Engineer: Our target, a HIT family protein from Bacillales, offers aromatic and aliphatic side chains interspersed with polar groups. How does a minibinder cover the greasy parts while satisfying the polar ones?

Target: MRTITLANGETVEVECLSCALVNGLIEPEGGVVMVTEHFHAHQDVAYPIPGLIILASKRHLKSLDELTEEERIDYITVLAEIRKAQRNVLGIESVYYFYNEDTTHHFHTWMVPR

Starting binder, 75 residues: SPPPPLPDPDDPEEVRQYVREFAVMLLEILASDLPPRMIRIALAMVHHDAAEYDVSLAEVEEIVDEAIEEVKARQ

Modelled complex:
């Protein structure tokens, strides 16, 4: 059980933050950016920053190699669509893609506007 | 530099040190000159990704401030 602080200062206790977001138990102030068959893209619940995107798997899994082939295809496709939107809507010319498994209990990738 | 070792999650000092080193790494990767926008981004990333270790938002903010000073000192 984790205590999460939202942008409005309220706290919520969840087992997994990403699962709670995917299932609609938490509504991020910055909103849900995109949802595909296997993925959910949203802003951070505490610090919604334009163009800073968290792309999380709908299924609770921890590492890249746990994705099925269908999930991997969806993953790269939705990354490209989000990247296009960052350019076209927000004028973002450069994006860092940050992924790590040390601090991850649920598969997600950051798309960081430079 | 090598990645920090994973901390004992029941040892608050090890957790705090790990989260601090994680924040330093993020700031070095993401921002060479530490503009305010990149600092806010690093804060969001540390808060979200350190959630496995149950570190409060207030503590994350302190840790990020320390990491910023360390990164400045390295430059």
């Amino acid at each position: 059980m984790r205590t999460i602080t939202l942008a409005n200062g309220e706290t919520v206790e969840v087992e997994c933050l990403s699962c709670a977001l995917v299932n609609g138990l938490i509504e991020p102030e910055g909103g849900v950016v995109m949802v595909t068959e296997h993925f959910h893209a949203h802003q951070d619940v505490a610090y919604p920053i334009p163009g800073l995107i968290i792309l999380a798997s709908k299924r609770h899994l921890k590492s890249l190699d746990e994705l099925t082939e269908e999930e991997r295809i969806d993953y790269i496709t939705v990354l490209a669509e989000i990247r296009k939107a960052q350019r076209n809507v927000l004028g973002i010319e450069s994006v860092y893609y940050f992924y790590n498994e040390d601090t991850t209990h649920h598969f997600h990738t950051w798309m960081v506007p430079r | 530099s090598p990645p920090p070792p994973l901390p004992d999650p029941d040892d608050p000092e090890e957790v705090r040190q790990y989260v601090r080193e994680f924040a330093v790494m993020l700031l070095e990767i993401l921002a060479s000159d530490l503009p305010p926008r990149m600092i806010r981004i690093a804060l969001a990333m540390v808060h979200h990704d350190a959630a496995e270790y149950d570190v409060s938002l207030a503590e994350v903010e302190e840790i990020v401030d320390e990491a910023i000073e360390e990164v400045k000192a390295r430059q």

Analyst: It starts with its first two helices against the site and the third at the edge. All structures and binding outcomes here are computed rather than measured. Each candidate carries substitutions in the binder and is compared with the parent, the best design so far.

Engineer: What does F22Y do? In helix 1, F22 rests against target F98 and T103.

Analyst: It is a predicted gain and becomes the parent. Tyrosine keeps that packing and hydrogen-bonds to target N100, which binder D49 releases. The hydroxyl probably helps by reaching a polar partner beside the aromatic contact.

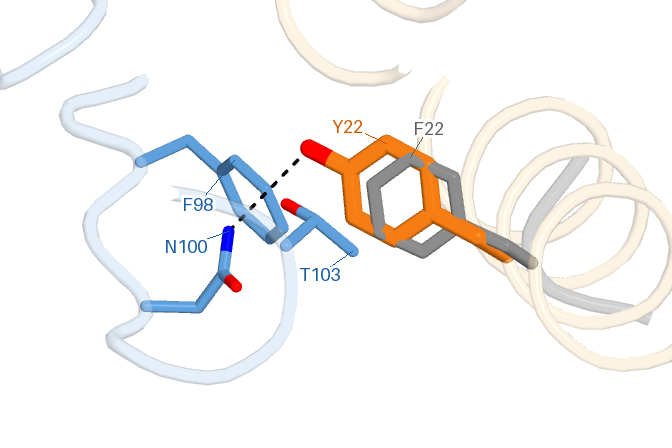
F22Y with target F98, N100 and T103; close-ups show the old side chain in gray, the new in orange and target residues in blue. These views use one predicted model apiece and draw its polar contacts as dashes; the description keeps to bonds found in a majority of the models.

Engineer: And R37L+L43F, in helix 2? R37 hydrogen-bonds to the backbone of target P113 and R114, while L43 lies against target Y47.

Analyst: The modelled interface deteriorates. F43 still meets Y47, but L37 only grazes target I49. Leucine cannot replace arginine's hydrogen bonds, a likely cost, though either substitution could contribute.

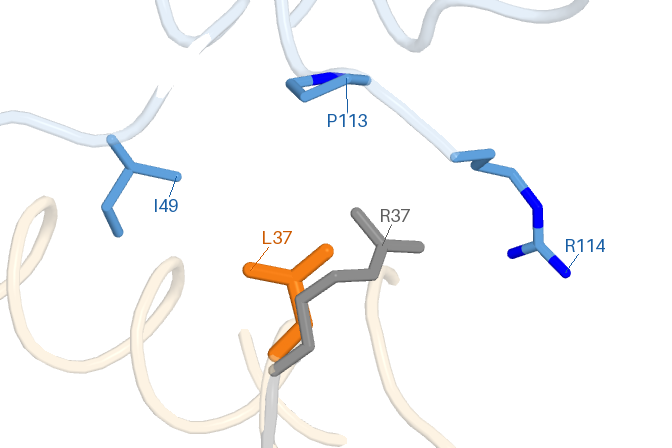
R37L with target I49, P113 and R114.

Engineer: What about Y53I+E61R? Binder Y53 touches target T103 and bonds to the D102 backbone; E61, in helix 3, bonds to target Y47.

Analyst: This is a poorer predicted binder. R61 keeps the Y47 bond and I53 the T103 contact, but the D102 bond goes. That loss or the charge reversal could be responsible.

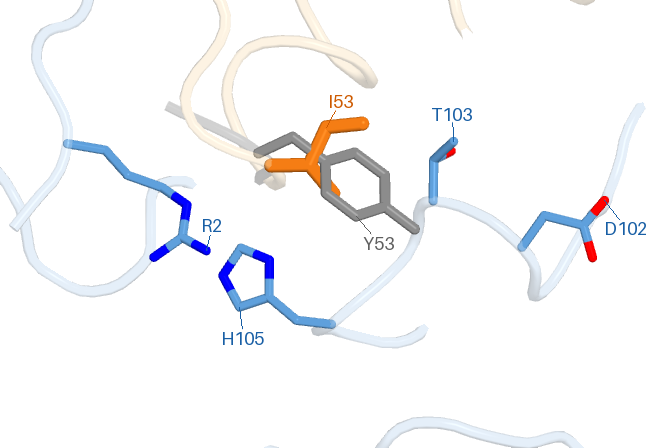
Y53I with target R2, D102, T103 and H105.

Engineer: I41, in helix 2, nestles among target I49, L52 and P113. How does I41L fare?

Analyst: It is a large predicted loss, and the binder has no reliable placement. Leucine is equally greasy but branches farther from the backbone, so shape may be the difficulty.

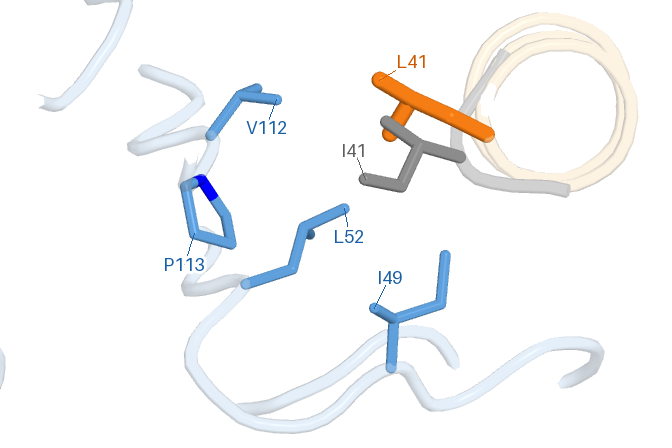
I41L with target I49, L52, V112 and P113.

Engineer: A turn along, M45 contacts target F98, W110 and V112. What happens with M45W?

Analyst: It is predicted to weaken binding greatly, leaving no trustworthy pose. A rigid indole probably cannot fit where slender, flexible methionine does.

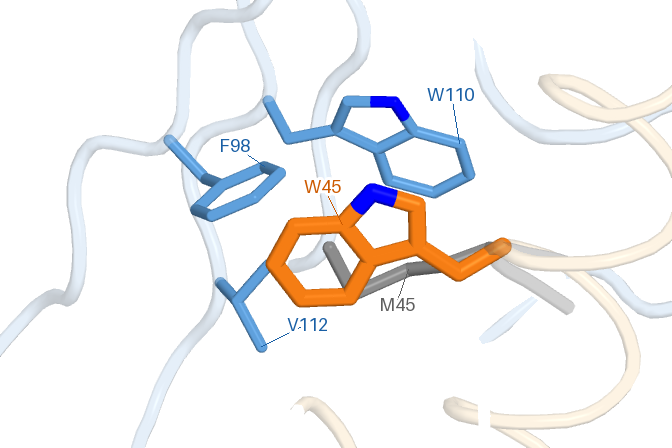
M45W with target F98, W110 and V112.

Engineer: Does R37Q change things, given arginine's bonds to the target's P113 and R114 backbone?

Analyst: It is predicted to be harmful. Q37 loses those bonds and merely brushes target I49, while binder D49 shifts from target W110 to T103. Polarity alone seems insufficient without arginine's reach and hydrogen-bond donors.

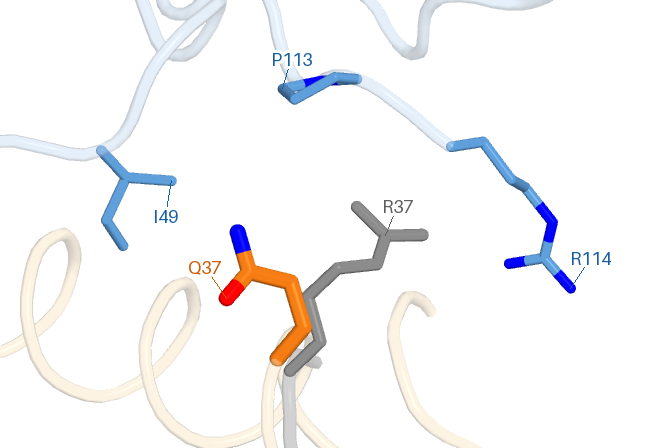
R37Q with target I49, P113 and R114.

Engineer: Consider Y18N+L57A. In helix 1, Y18 bonds to target D102 and covers it and T103; in helix 3, L57 leans on target T5 and Y47.

Analyst: The pair is a predicted loss, without a dependable pose. Both side chains shrink, plausibly removing support at separate edges, but their effects cannot be separated.

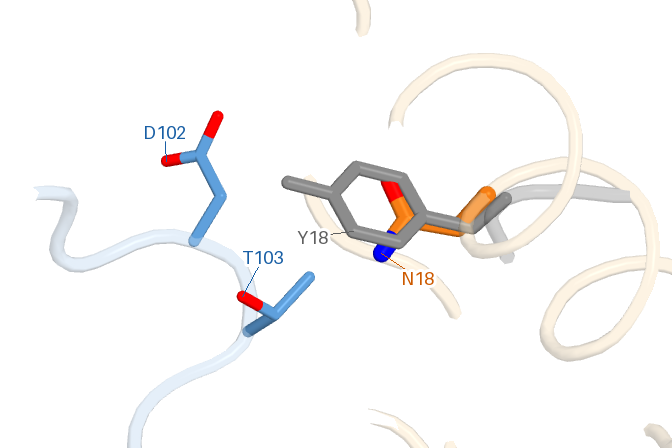
Y18N with target D102 and T103.

Engineer: L26, in helix 1, sits against target F98. How about L26M?

Analyst: The modelled interface deteriorates. M26 still reaches F98, but binder Y22 and M25 lose contact with it. Leucine's shape may help seat its neighbours around that ring.

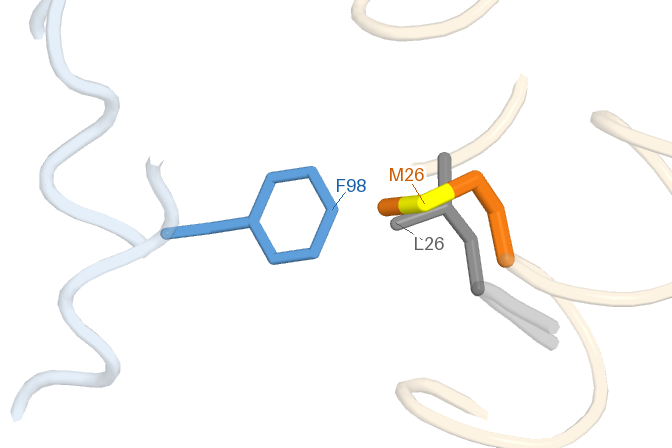
L26M with target F98.

Engineer: And L26A+L57V, where the leucines touch target F98 and target T5 and Y47, respectively?

Analyst: That makes a poorer predicted binder, whose position is uncertain. Shorter side chains may leave both patches underfilled, though neither substitution is isolated.

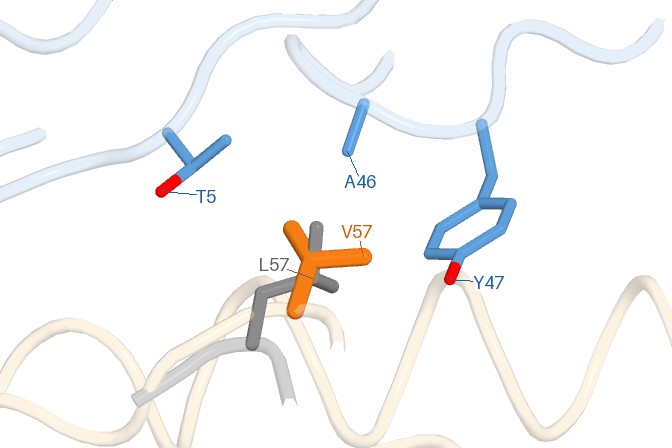
L57V with target T5, A46 and Y47.

Engineer: What of L43S+D49F, in helix 2? L43 contacts target Y47, and D49 hydrogen-bonds to target H108 and W110.

Analyst: Together they are predicted to weaken binding. S43 hardly reaches Y47, F49 rests on target T103 without aspartate's bonds, and binder Y22 loses target N100. Disrupting this polar network is one plausible cause, and reduced packing another.

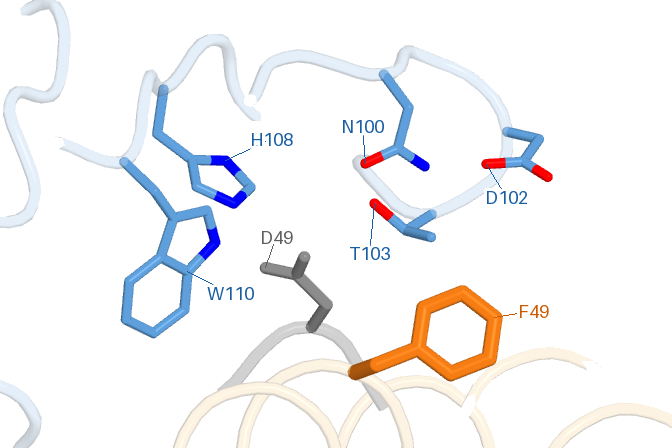
D49F with target N100, D102, T103, H108 and W110.

Engineer: How does A51V+L57K do? A51, in helix 2, makes a backbone hydrogen bond with target R2, and L57 meets target T5 and Y47.

Analyst: It is a large predicted gain and becomes the parent. V51 packs against target R2 and I4, while K57 retains T5 and Y47. Valine probably fills space beside the target's N-terminal strand, and lysine's long stem can stand in for leucine. The credit belongs to the pair.

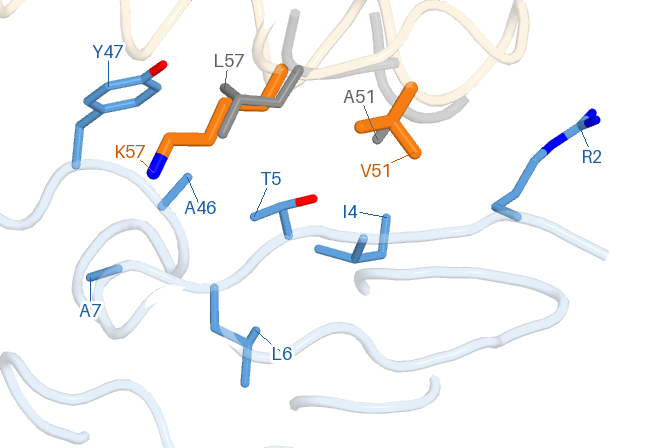
L57K and A51V with target R2, I4, T5, A46 and Y47.

Engineer: From there, what about L26V+K57P? L26 contacts target F98, and K57 lies along target T5 and Y47.

Analyst: The modelled interface deteriorates sharply. V26 has no persistent target contact, P57 keeps only T5, and binder V51 loses target R2. Both replacements lack reach, and proline may also disturb helix 3.

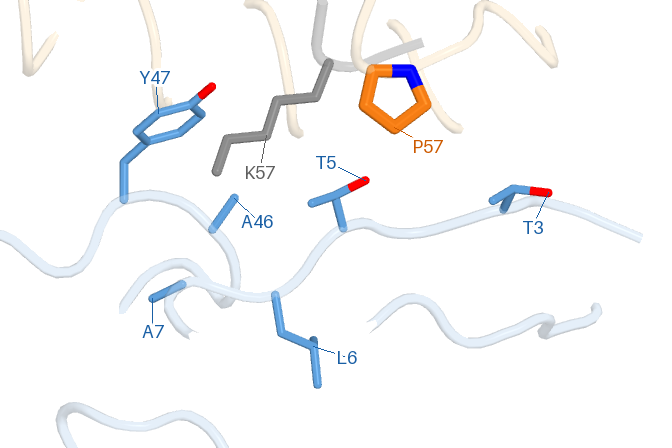
K57P with target T5, A46 and Y47.

Engineer: Take I41E+E52R, in helix 2. I41 touches target I49, L52, V112 and P113; E52 touches target H105 and has a backbone bond with target R2.

Analyst: This is predicted to be harmful. E41 keeps isoleucine's contacts, while R52 keeps the R2 bond but trades H105 for target T103 and the D102 backbone. Glutamate's unbranched stem may fit where leucine does not, yet burying its charge is probably costly. Placing arginine near R2 could also hurt.

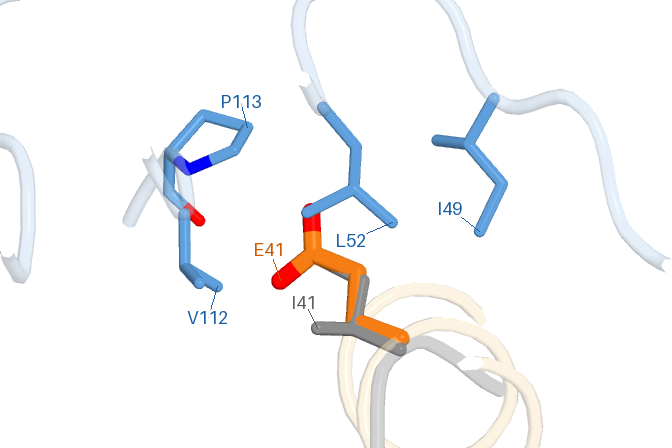
I41E with target I49, L52, V112 and P113.

Engineer: And P3M+L43K? P3, in the binder's opening loop, has no lasting target contact, while L43 rests on target Y47.

Analyst: The result is a better predicted binder and becomes the parent. M3 remains unengaged and K43 keeps Y47. Elsewhere, binder I29 meets target Y96, and binder E52 bonds to target H105. Lysine can lay its stem on a ring with its charge in water, but the contacts do not establish which substitution helps.

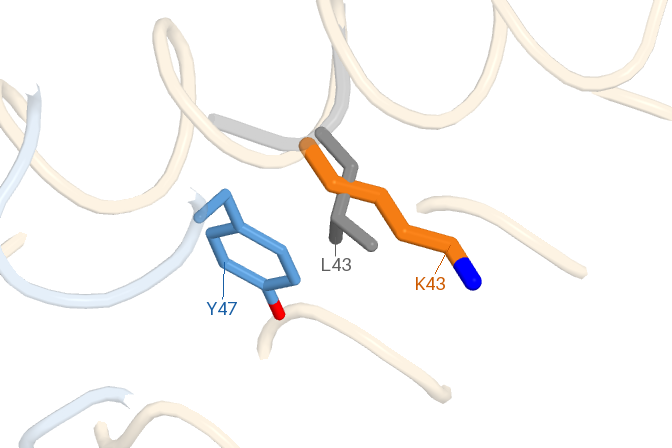
L43K with target Y47.

Engineer: What does Y22H+R40M do? Y22 contacts target F98 and bonds to N100; R40, in helix 2, lies against target Y47 and I49.

Analyst: It is a predicted loss. M40 preserves arginine's packing, but H22 has no stable contact, and binder D49 loses target H108. The smaller ring probably falls short of F98 and N100, although R40M may contribute.

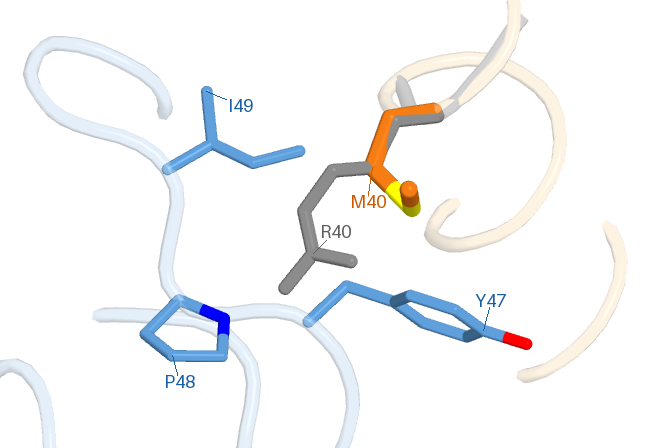
R40M with target Y47, P48 and I49.

Engineer: How about M3F+R37Y? M3 has no regular partner, and R37 bonds to the backbone of target P113 and R114.

Analyst: The pair is predicted to weaken binding. F3 finds no partner either, and Y37 settles against target I49 without the backbone bonds. As with leucine and glutamine at this position, their absence is the likely cost.

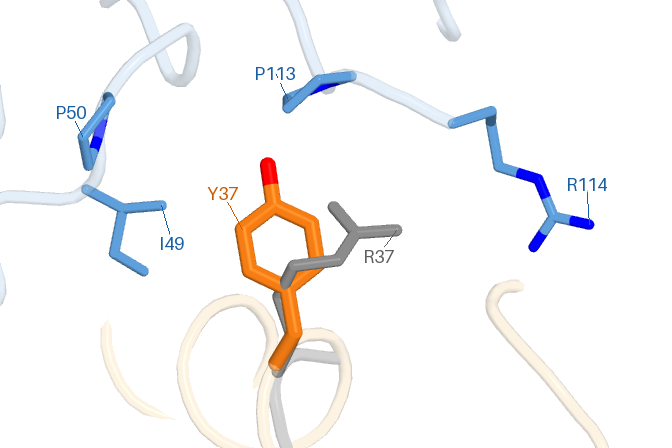
R37Y with target I49, P50, P113 and R114.

Engineer: Which design comes out best overall?

Analyst: The one carrying P3M+F22Y+L43K+A51V+L57K. It is a far better predicted binder than the start, with a confidently modelled interface.

Final binder: SPMPPLPDPDDPEEVRQYVREYAVMLLEILASDLPPRMIRIAKAMVHHDAVEYDVSKAEVEEIVDEAIEEVKARQ

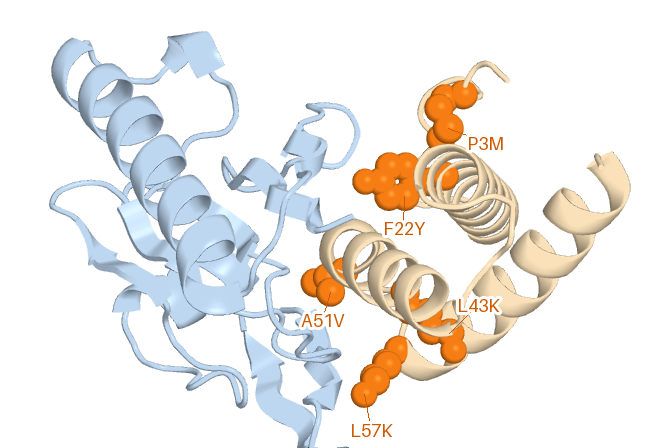
The final complex, with the target pale blue, the binder pale orange and side chains that differ from the start as orange spheres.

Engineer: So what does this target want from a binder?

Analyst: The predictions favor a closely fitted hydrophobic centre: binder I41 against target I49, L52, V112 and P113, binder M45 against target F98, W110 and V112, and binder L26 against F98. Around it, they favor polar groups that reach specific partners, with binder Y22 bonding to target N100 and binder R37 to the target's P113 and R114 backbone. Keeping binder Y18 and D49 near target T103 also looks sensible, though that evidence comes from paired substitutions.

At the edge, they favor binder V51 against target R2 and I4, together with long side chains such as lysine at binder positions 43 and 57, beside target Y47. They argue against tryptophan at 45, leucine or buried charge at 41 and giving up arginine at 37, and, less certainly, against shortening 26 or 57.